Designing a Nanobody Against CutA

Our target is CutA, a bacterial divalent-cation tolerance protein.

Target sequence: MIIIQTTVGDDKNAKELINLLLETNKIACGTFHTIQSSYKWKDEIINEPEVEVSMYTSEALLREVVDIVKQRHHYELPKITVLEPVYTLPEYDEWVNSSTT

Starting nanobody sequence: DVQLVESGGGLVQPGGSLRLSCAASGRTSSIYNYGWFRQAPGKEREFIGAIYSNTGKTYYALSEKGRFTISRDNSKNTLYLQMNSLRPEDTAVYYCAARRGKNLEESLYEYWGQGTLVTVSS

A model of the two together, with the target as the first chain:
Amino acid sequence: MIIIQTTVGDDKNAKELINLLLETNKIACGTFHTIQSSYKWKDEIINEPEVEVSMYTSEALLREVVDIVKQRHHYELPKITVLEPVYTLPEYDEWVNSSTT
Amino acid sequence: DVQLVESGGGLVQPGGSLRLSCAASGRTSSIYNYGWFRQAPGKEREFIGAIYSNTGKTYYALSEKGRFTISRDNSKNTLYLQMNSLRPEDTAVYYCAARRGKNLEESLYEYWGQGTLVTVSS
Repeated sequence: MIIIQTTVGDDKNAKELINLLLETNKIACGTFHTIQSSYKWKDEIINEPEVEVSMYTSEALLREVVDIVKQRHHYELPKITVLEPVYTLPEYDEWVNSSTT
Repeated sequence: DVQLVESGGGLVQPGGSLRLSCAASGRTSSIYNYGWFRQAPGKEREFIGAIYSNTGKTYYALSEKGRFTISRDNSKNTLYLQMNSLRPEDTAVYYCAARRGKNLEESLYEYWGQGTLVTVSS
């Protein structure tokens, strides 16, 4: 099991992305929460709200899910990172793999 | 310190086309993206789409996909909204907006033009 993380503009964007991936069986679970982001742009520090999205899927789907997230993303340069858990409850890992294609 | 001026609004027949312009001036070098919005009489302002100043990547609201095109002429600091296959429900005041962040949420836009009226009727 892997976790794919990105940030989007609001809850509506997060729900749309998660629902698309759930409906196509590309992820087993999606979670999101509001964050505050700070980053540099042209010698300025930008502060703005965003929503962080975590998507739980099988390792075999890494490239496909990343490509879908990139294509559907509203930002010109999205933050897309993949995390590999040190441990996942075996029954949960099995459920994720059987729920995704 | 950023000024936006829309132009090109007017009366057009259903099925017609119209191109709106938005001239940007002032401290435009810090702008991350530009957005197009509209407000029909008695309705809330509606997001149409946006263009990122660095790459020219565009994003469109789902409802406007395929009929409207956003572009930018960097040499003139001007944005365009090309509207095709216009319908009476497209009658609205059209606004351009700009901001210094990547998030496209309407409430985060910092600079707004005065708007240009588009009327679609026979």

Numbering runs sequentially along each chain, without an antibody scheme. The site on CutA includes strands bearing aromatic Tyr39 and Trp41 and acidic Glu44, Glu48 and Glu50, along with loops carrying Gly9, Asp10 and His74 to Glu76. All structures and outcomes here are computed, and none is confirmed by experiment. We compare each mutant with the template, meaning the best design so far.

Would N103K, in the binder's CDR3, be a gain or a loss for binding? A large predicted loss. Asn103 rests against the target's Gly9 and hydrogen-bonds to the backbone of Gly9 and Pro49, while its own backbone bonds to Glu48. With lysine, no reliable bound arrangement emerges, perhaps because a long, charged chain cannot stand in for a short amide.

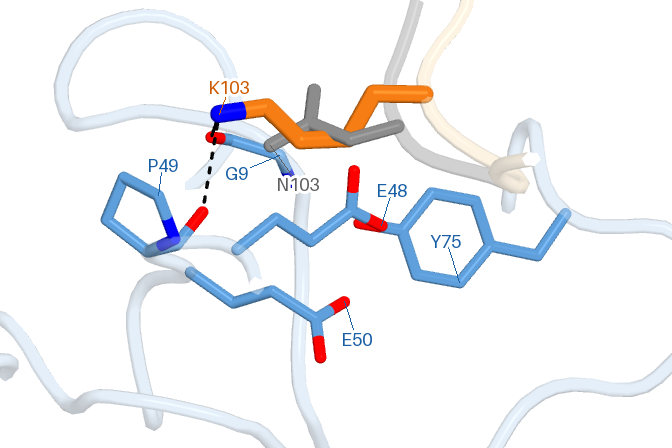
N103K is shown with the old side chain in gray, the new one in orange, and target residues including Gly9, Glu48 and Pro49 in blue. Dashes in these pictures mark polar contacts in a single prediction; the text counts only contacts that most of the models share.

Is E105Q, also in CDR3, a good idea or a bad one? A good one: predicted affinity rises. Glu105 puts a negative charge near the target's Asp10, whereas neutral glutamine only brushes Gly9 and Asp10. Relief of repulsion is the likely reason, and it comes despite the binder's Tyr52 losing a hydrogen bond to the target's His74 backbone. This mutant becomes the template.

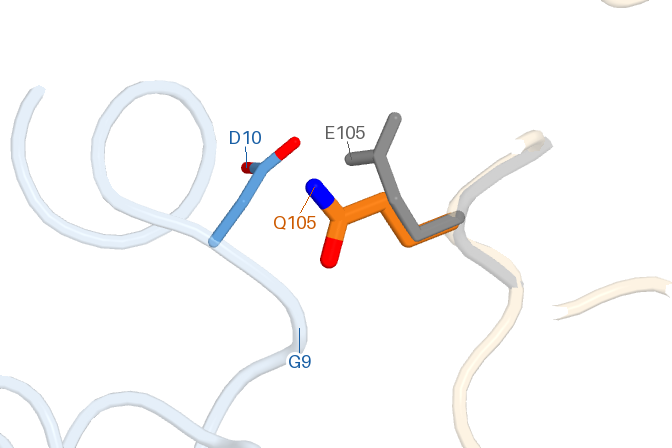
E105Q is shown beside target Gly9 and Asp10.

Would S30R, in CDR1, disrupt binding? No, modelled binding looks undisturbed. Serine grazes the target's Trp41 and Glu44, while arginine lies against Glu44 and forms a salt bridge. The new contact brings no clear benefit, so the template stays.

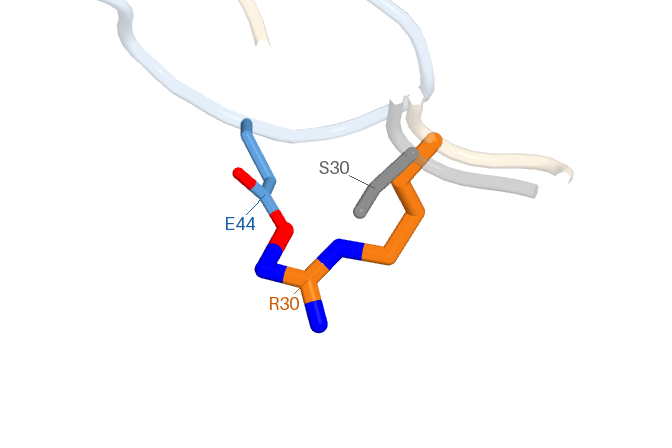
S30R is shown beside target Glu44.

What happens to affinity with Y32G in CDR1 plus Y52F and K57R in CDR2? It is predicted to fall sharply. In the template, Tyr32 leans on the target's Tyr39, Trp41 and Glu76. The binder's Tyr52 and Lys57 both contact Tyr75 and Glu76, and the lysine also hydrogen-bonds to the Tyr75 backbone. The mutant cannot be placed with confidence, and we cannot separate the three effects.

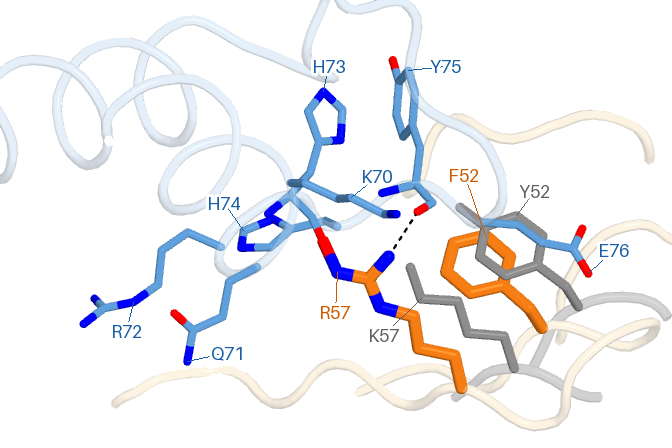
K57R and Y52F are shown near target His74, Tyr75 and Glu76.

Is R100H, in CDR3, a gain or a loss? Neither, by prediction. Arginine's salt bridge to the target's Glu44 gives way to a faint histidine contact with Ile46, which the binder's Tyr32 now also meets. That bridge seems dispensable here, but with nothing gained we keep arginine.

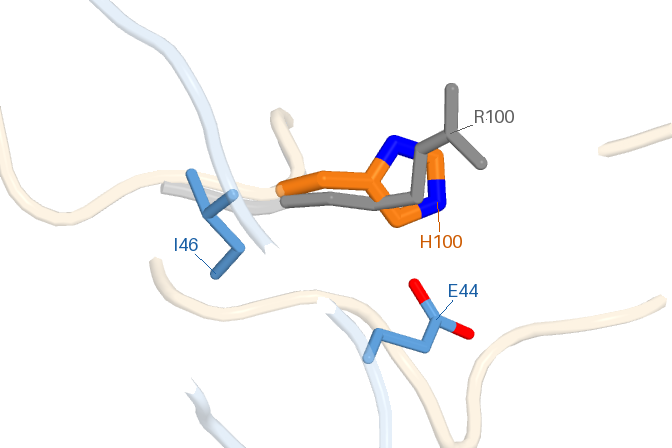
R100H is shown with target Glu44 and Ile46.

How about R99Y, R100L and G101R together in CDR3: good idea or bad? Bad, as computed binding drops steeply. Arg99 and Arg100 form salt bridges with the target's Glu48 and Glu44 respectively, and Gly101 skims Tyr39, Ile46 and Glu48. The mutant yields no dependable complex. Losing both bridges could be responsible, as could crowding where glycine sat.

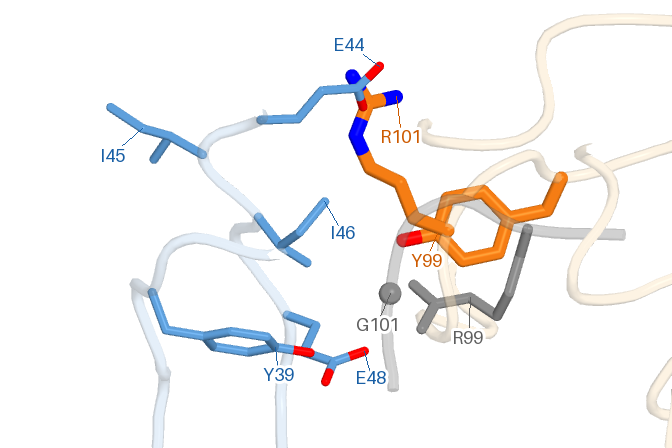
G101R and R99Y are shown near target Tyr39, Glu44, Ile46 and Glu48.

Would S29Q, Y59L and N103A, one in each CDR, disrupt binding? Yes, severely, according to the prediction. In the template, Ser29 bonds through its backbone to the target's Lys42, Tyr59 touches and hydrogen-bonds to His74, and Asn103 links Gly9 and Pro49. The mutant's placement is uncertain. Alanine cannot make the amide's bonds, which makes it a suspect, though the other replacements may contribute.

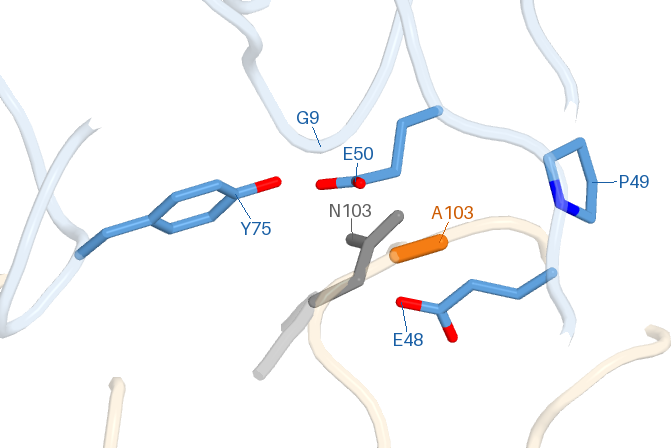
N103A is shown with target Gly9, Glu48 and Pro49.

What does N103Y alone do to affinity? Predicted affinity decreases greatly, and no convincing bound structure appears. Tyrosine can form hydrogen bonds, but its hydroxyl sits beyond a bulky ring, probably too far out to meet the target backbone at Gly9 and Pro49 as asparagine does.

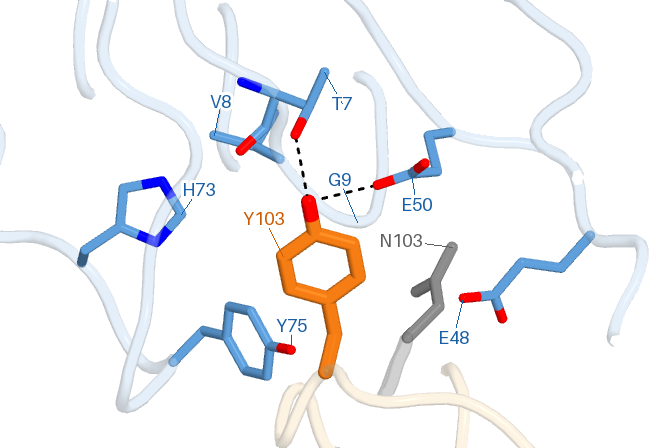
N103Y is shown near target Gly9, Glu48, Glu50 and Tyr75.

Would K102P, next door in CDR3, be a gain or a loss? A heavy predicted loss. Lys102 lies against the target's Tyr39 and Tyr75, pairs with Glu50 and makes a backbone hydrogen bond to Tyr39. Proline has neither the charge nor a backbone NH, and it constrains the loop. Any of these could explain why the mutant finds no trustworthy fit.

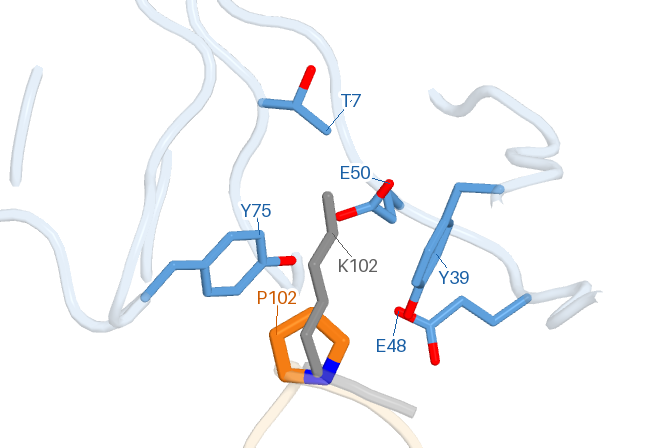
K102P is shown with target Tyr39, Glu50 and Tyr75.

Is it a good idea to combine Y32G, T55S and R99G across the three CDRs? No, expected binding drops. Gly32 only grazes the target's Trp41 and Lys42, where tyrosine offered a whole ring for packing, and Gly99 gives up the bridge to Glu48. The binder's Ser29 and Leu108 also lose their contacts with Lys42 and Pro49. Ser55 engages the target's Glu76 more fully, but the combination still falls short.

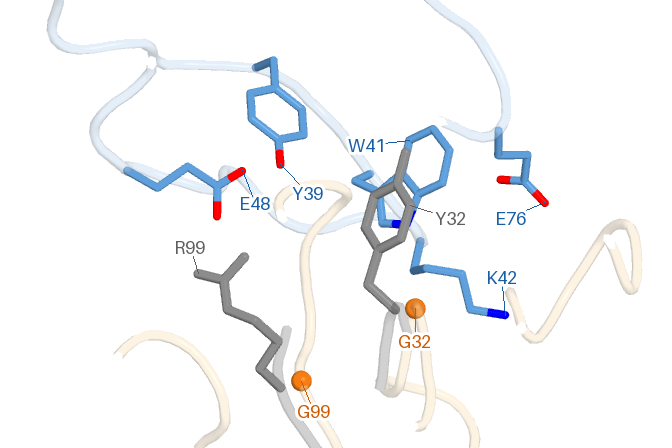
Y32G and R99G are shown with target Tyr39, Trp41, Lys42 and Glu48.

Would Y59T, in CDR2, disrupt binding? No, it enhances predicted binding. Threonine keeps both the hydrogen bond and the packing with the target's His74, and the binder's framework Leu62 now reaches the target's Glu16. A smaller side chain that retains a hydroxyl may let this edge settle closer. We carry Y59T into the template.

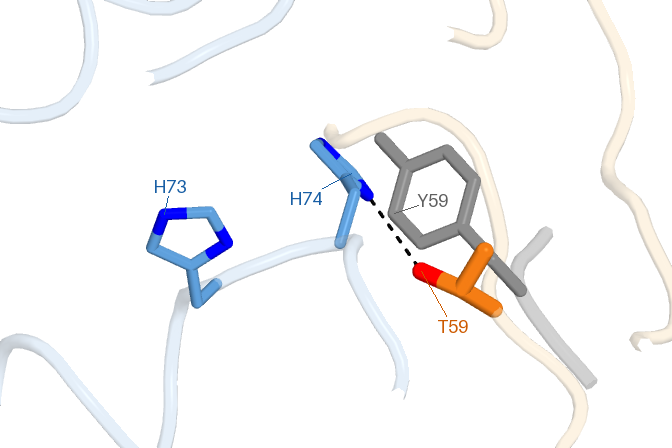
Y59T is shown beside target His73 and His74.

How does K102D affect affinity? Computed affinity decreases sharply. Aspartate keeps the backbone bond to the target's Tyr39 and the contact with Tyr75, but loses the Tyr39 packing and the Glu50 salt bridge, and brings a negative charge close to Glu76. Taken with the proline mutant, this suggests a need for length and positive charge.

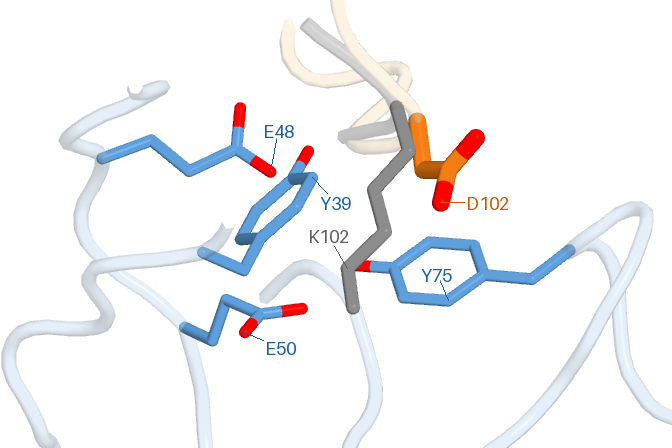
K102D is shown with target Tyr39, Glu48, Glu50 and Tyr75.

Is N103F a gain or a loss? A large predicted loss, with no credible arrangement on the target. Phenylalanine's ring cannot reproduce asparagine's bonds to the target's Gly9 and Pro49. Since lysine and tyrosine fare similarly, this spot appears to want a compact polar group.

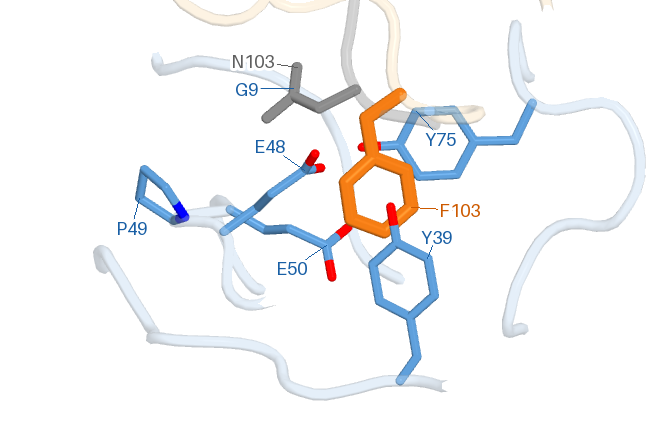
N103F is shown near target Gly9, Glu48 and Pro49.

And R99L, in CDR3: good idea or bad? Bad, since modelled binding weakens. Leucine makes no lasting target contact in place of the bridge to Glu48. The binder's Tyr32 and Leu104 gain contacts with the target's Tyr39 and His74 respectively, but these apparently do not make up for the lost charge pair.

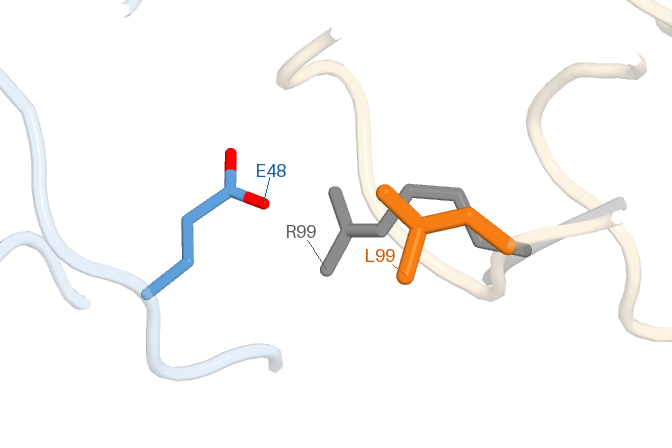
R99L is shown beside target Glu48.

Would S30R, N54K and K102R, one in each CDR, disrupt binding? No, they are predicted to enhance it. Arg30 keeps serine's backbone bond to the target's Trp41 and adds a salt bridge to Glu44, although the binder's Ser29 loses its bond to Lys42. Lys54 rests on Trp41 as asparagine did, and Arg102 preserves lysine's contacts with Tyr39, Tyr75 and Glu50. Extra positive charge may suit this acidic site, but S30R alone was neutral on an earlier template, and no single replacement can take the credit. All three join the template.

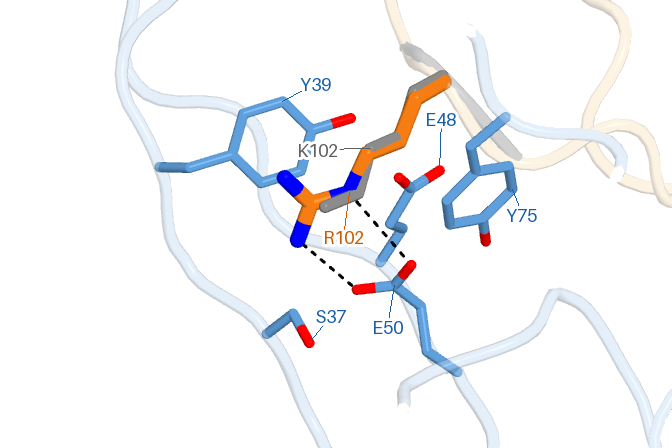
K102R is shown with target Tyr39, Glu50 and Tyr75.

What is the effect of T55S alone, in CDR2? Nothing discernible in predicted affinity. Serine retains threonine's hydrogen bond to the target's Glu76 and adds a backbone bond and packing there, while the binder's Lys57 loses its contact with that residue. These shifts may cancel, and we keep threonine.

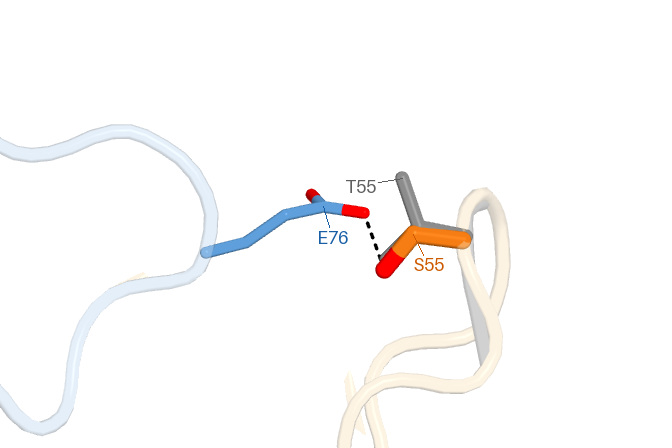
T55S is shown beside target Glu76.

The best design overall carries S30R, N54K, Y59T, K102R and E105Q. It is predicted to bind far better than the starting nanobody, with moderate confidence in the modelled interface.

Final sequence: DVQLVESGGGLVQPGGSLRLSCAASGRTSRIYNYGWFRQAPGKEREFIGAIYSKTGKTTYALSEKGRFTISRDNSKNTLYLQMNSLRPEDTAVYYCAARRGRNLQESLYEYWGQGTLVTVSS

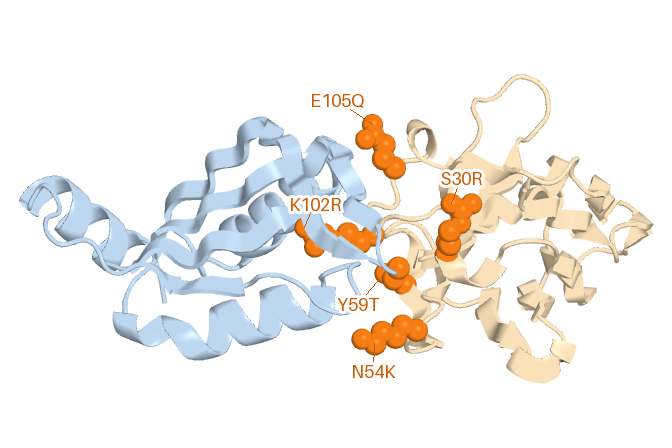
The final complex shows CutA in pale blue and the nanobody in pale orange, with side chains that differ from the start as orange spheres.

So what does CutA want from a binder? The predictions favor a CDR3 with a compact amide, Asn103, against the target backbone at Gly9 and Pro49. They also favor a long, positive side chain at binder position 102, spanning the target's Tyr39 and Tyr75 to reach Glu50, and Arg99 paired with Glu48. Near the target's Asp10, neutral glutamine at position 105 does better than glutamate, and beside His74, threonine at position 59 does better than tyrosine. The binder's Tyr32, Tyr52 and Lys57 seem worth keeping, although they were changed only in combinations.

The predictions argue against bulky replacements at 103, proline or an acid at 102, and removing the charge at 99. Positions 30, 55 and 100 each tolerate the single replacement tried, a reminder that gaining or losing a contact need not change predicted binding.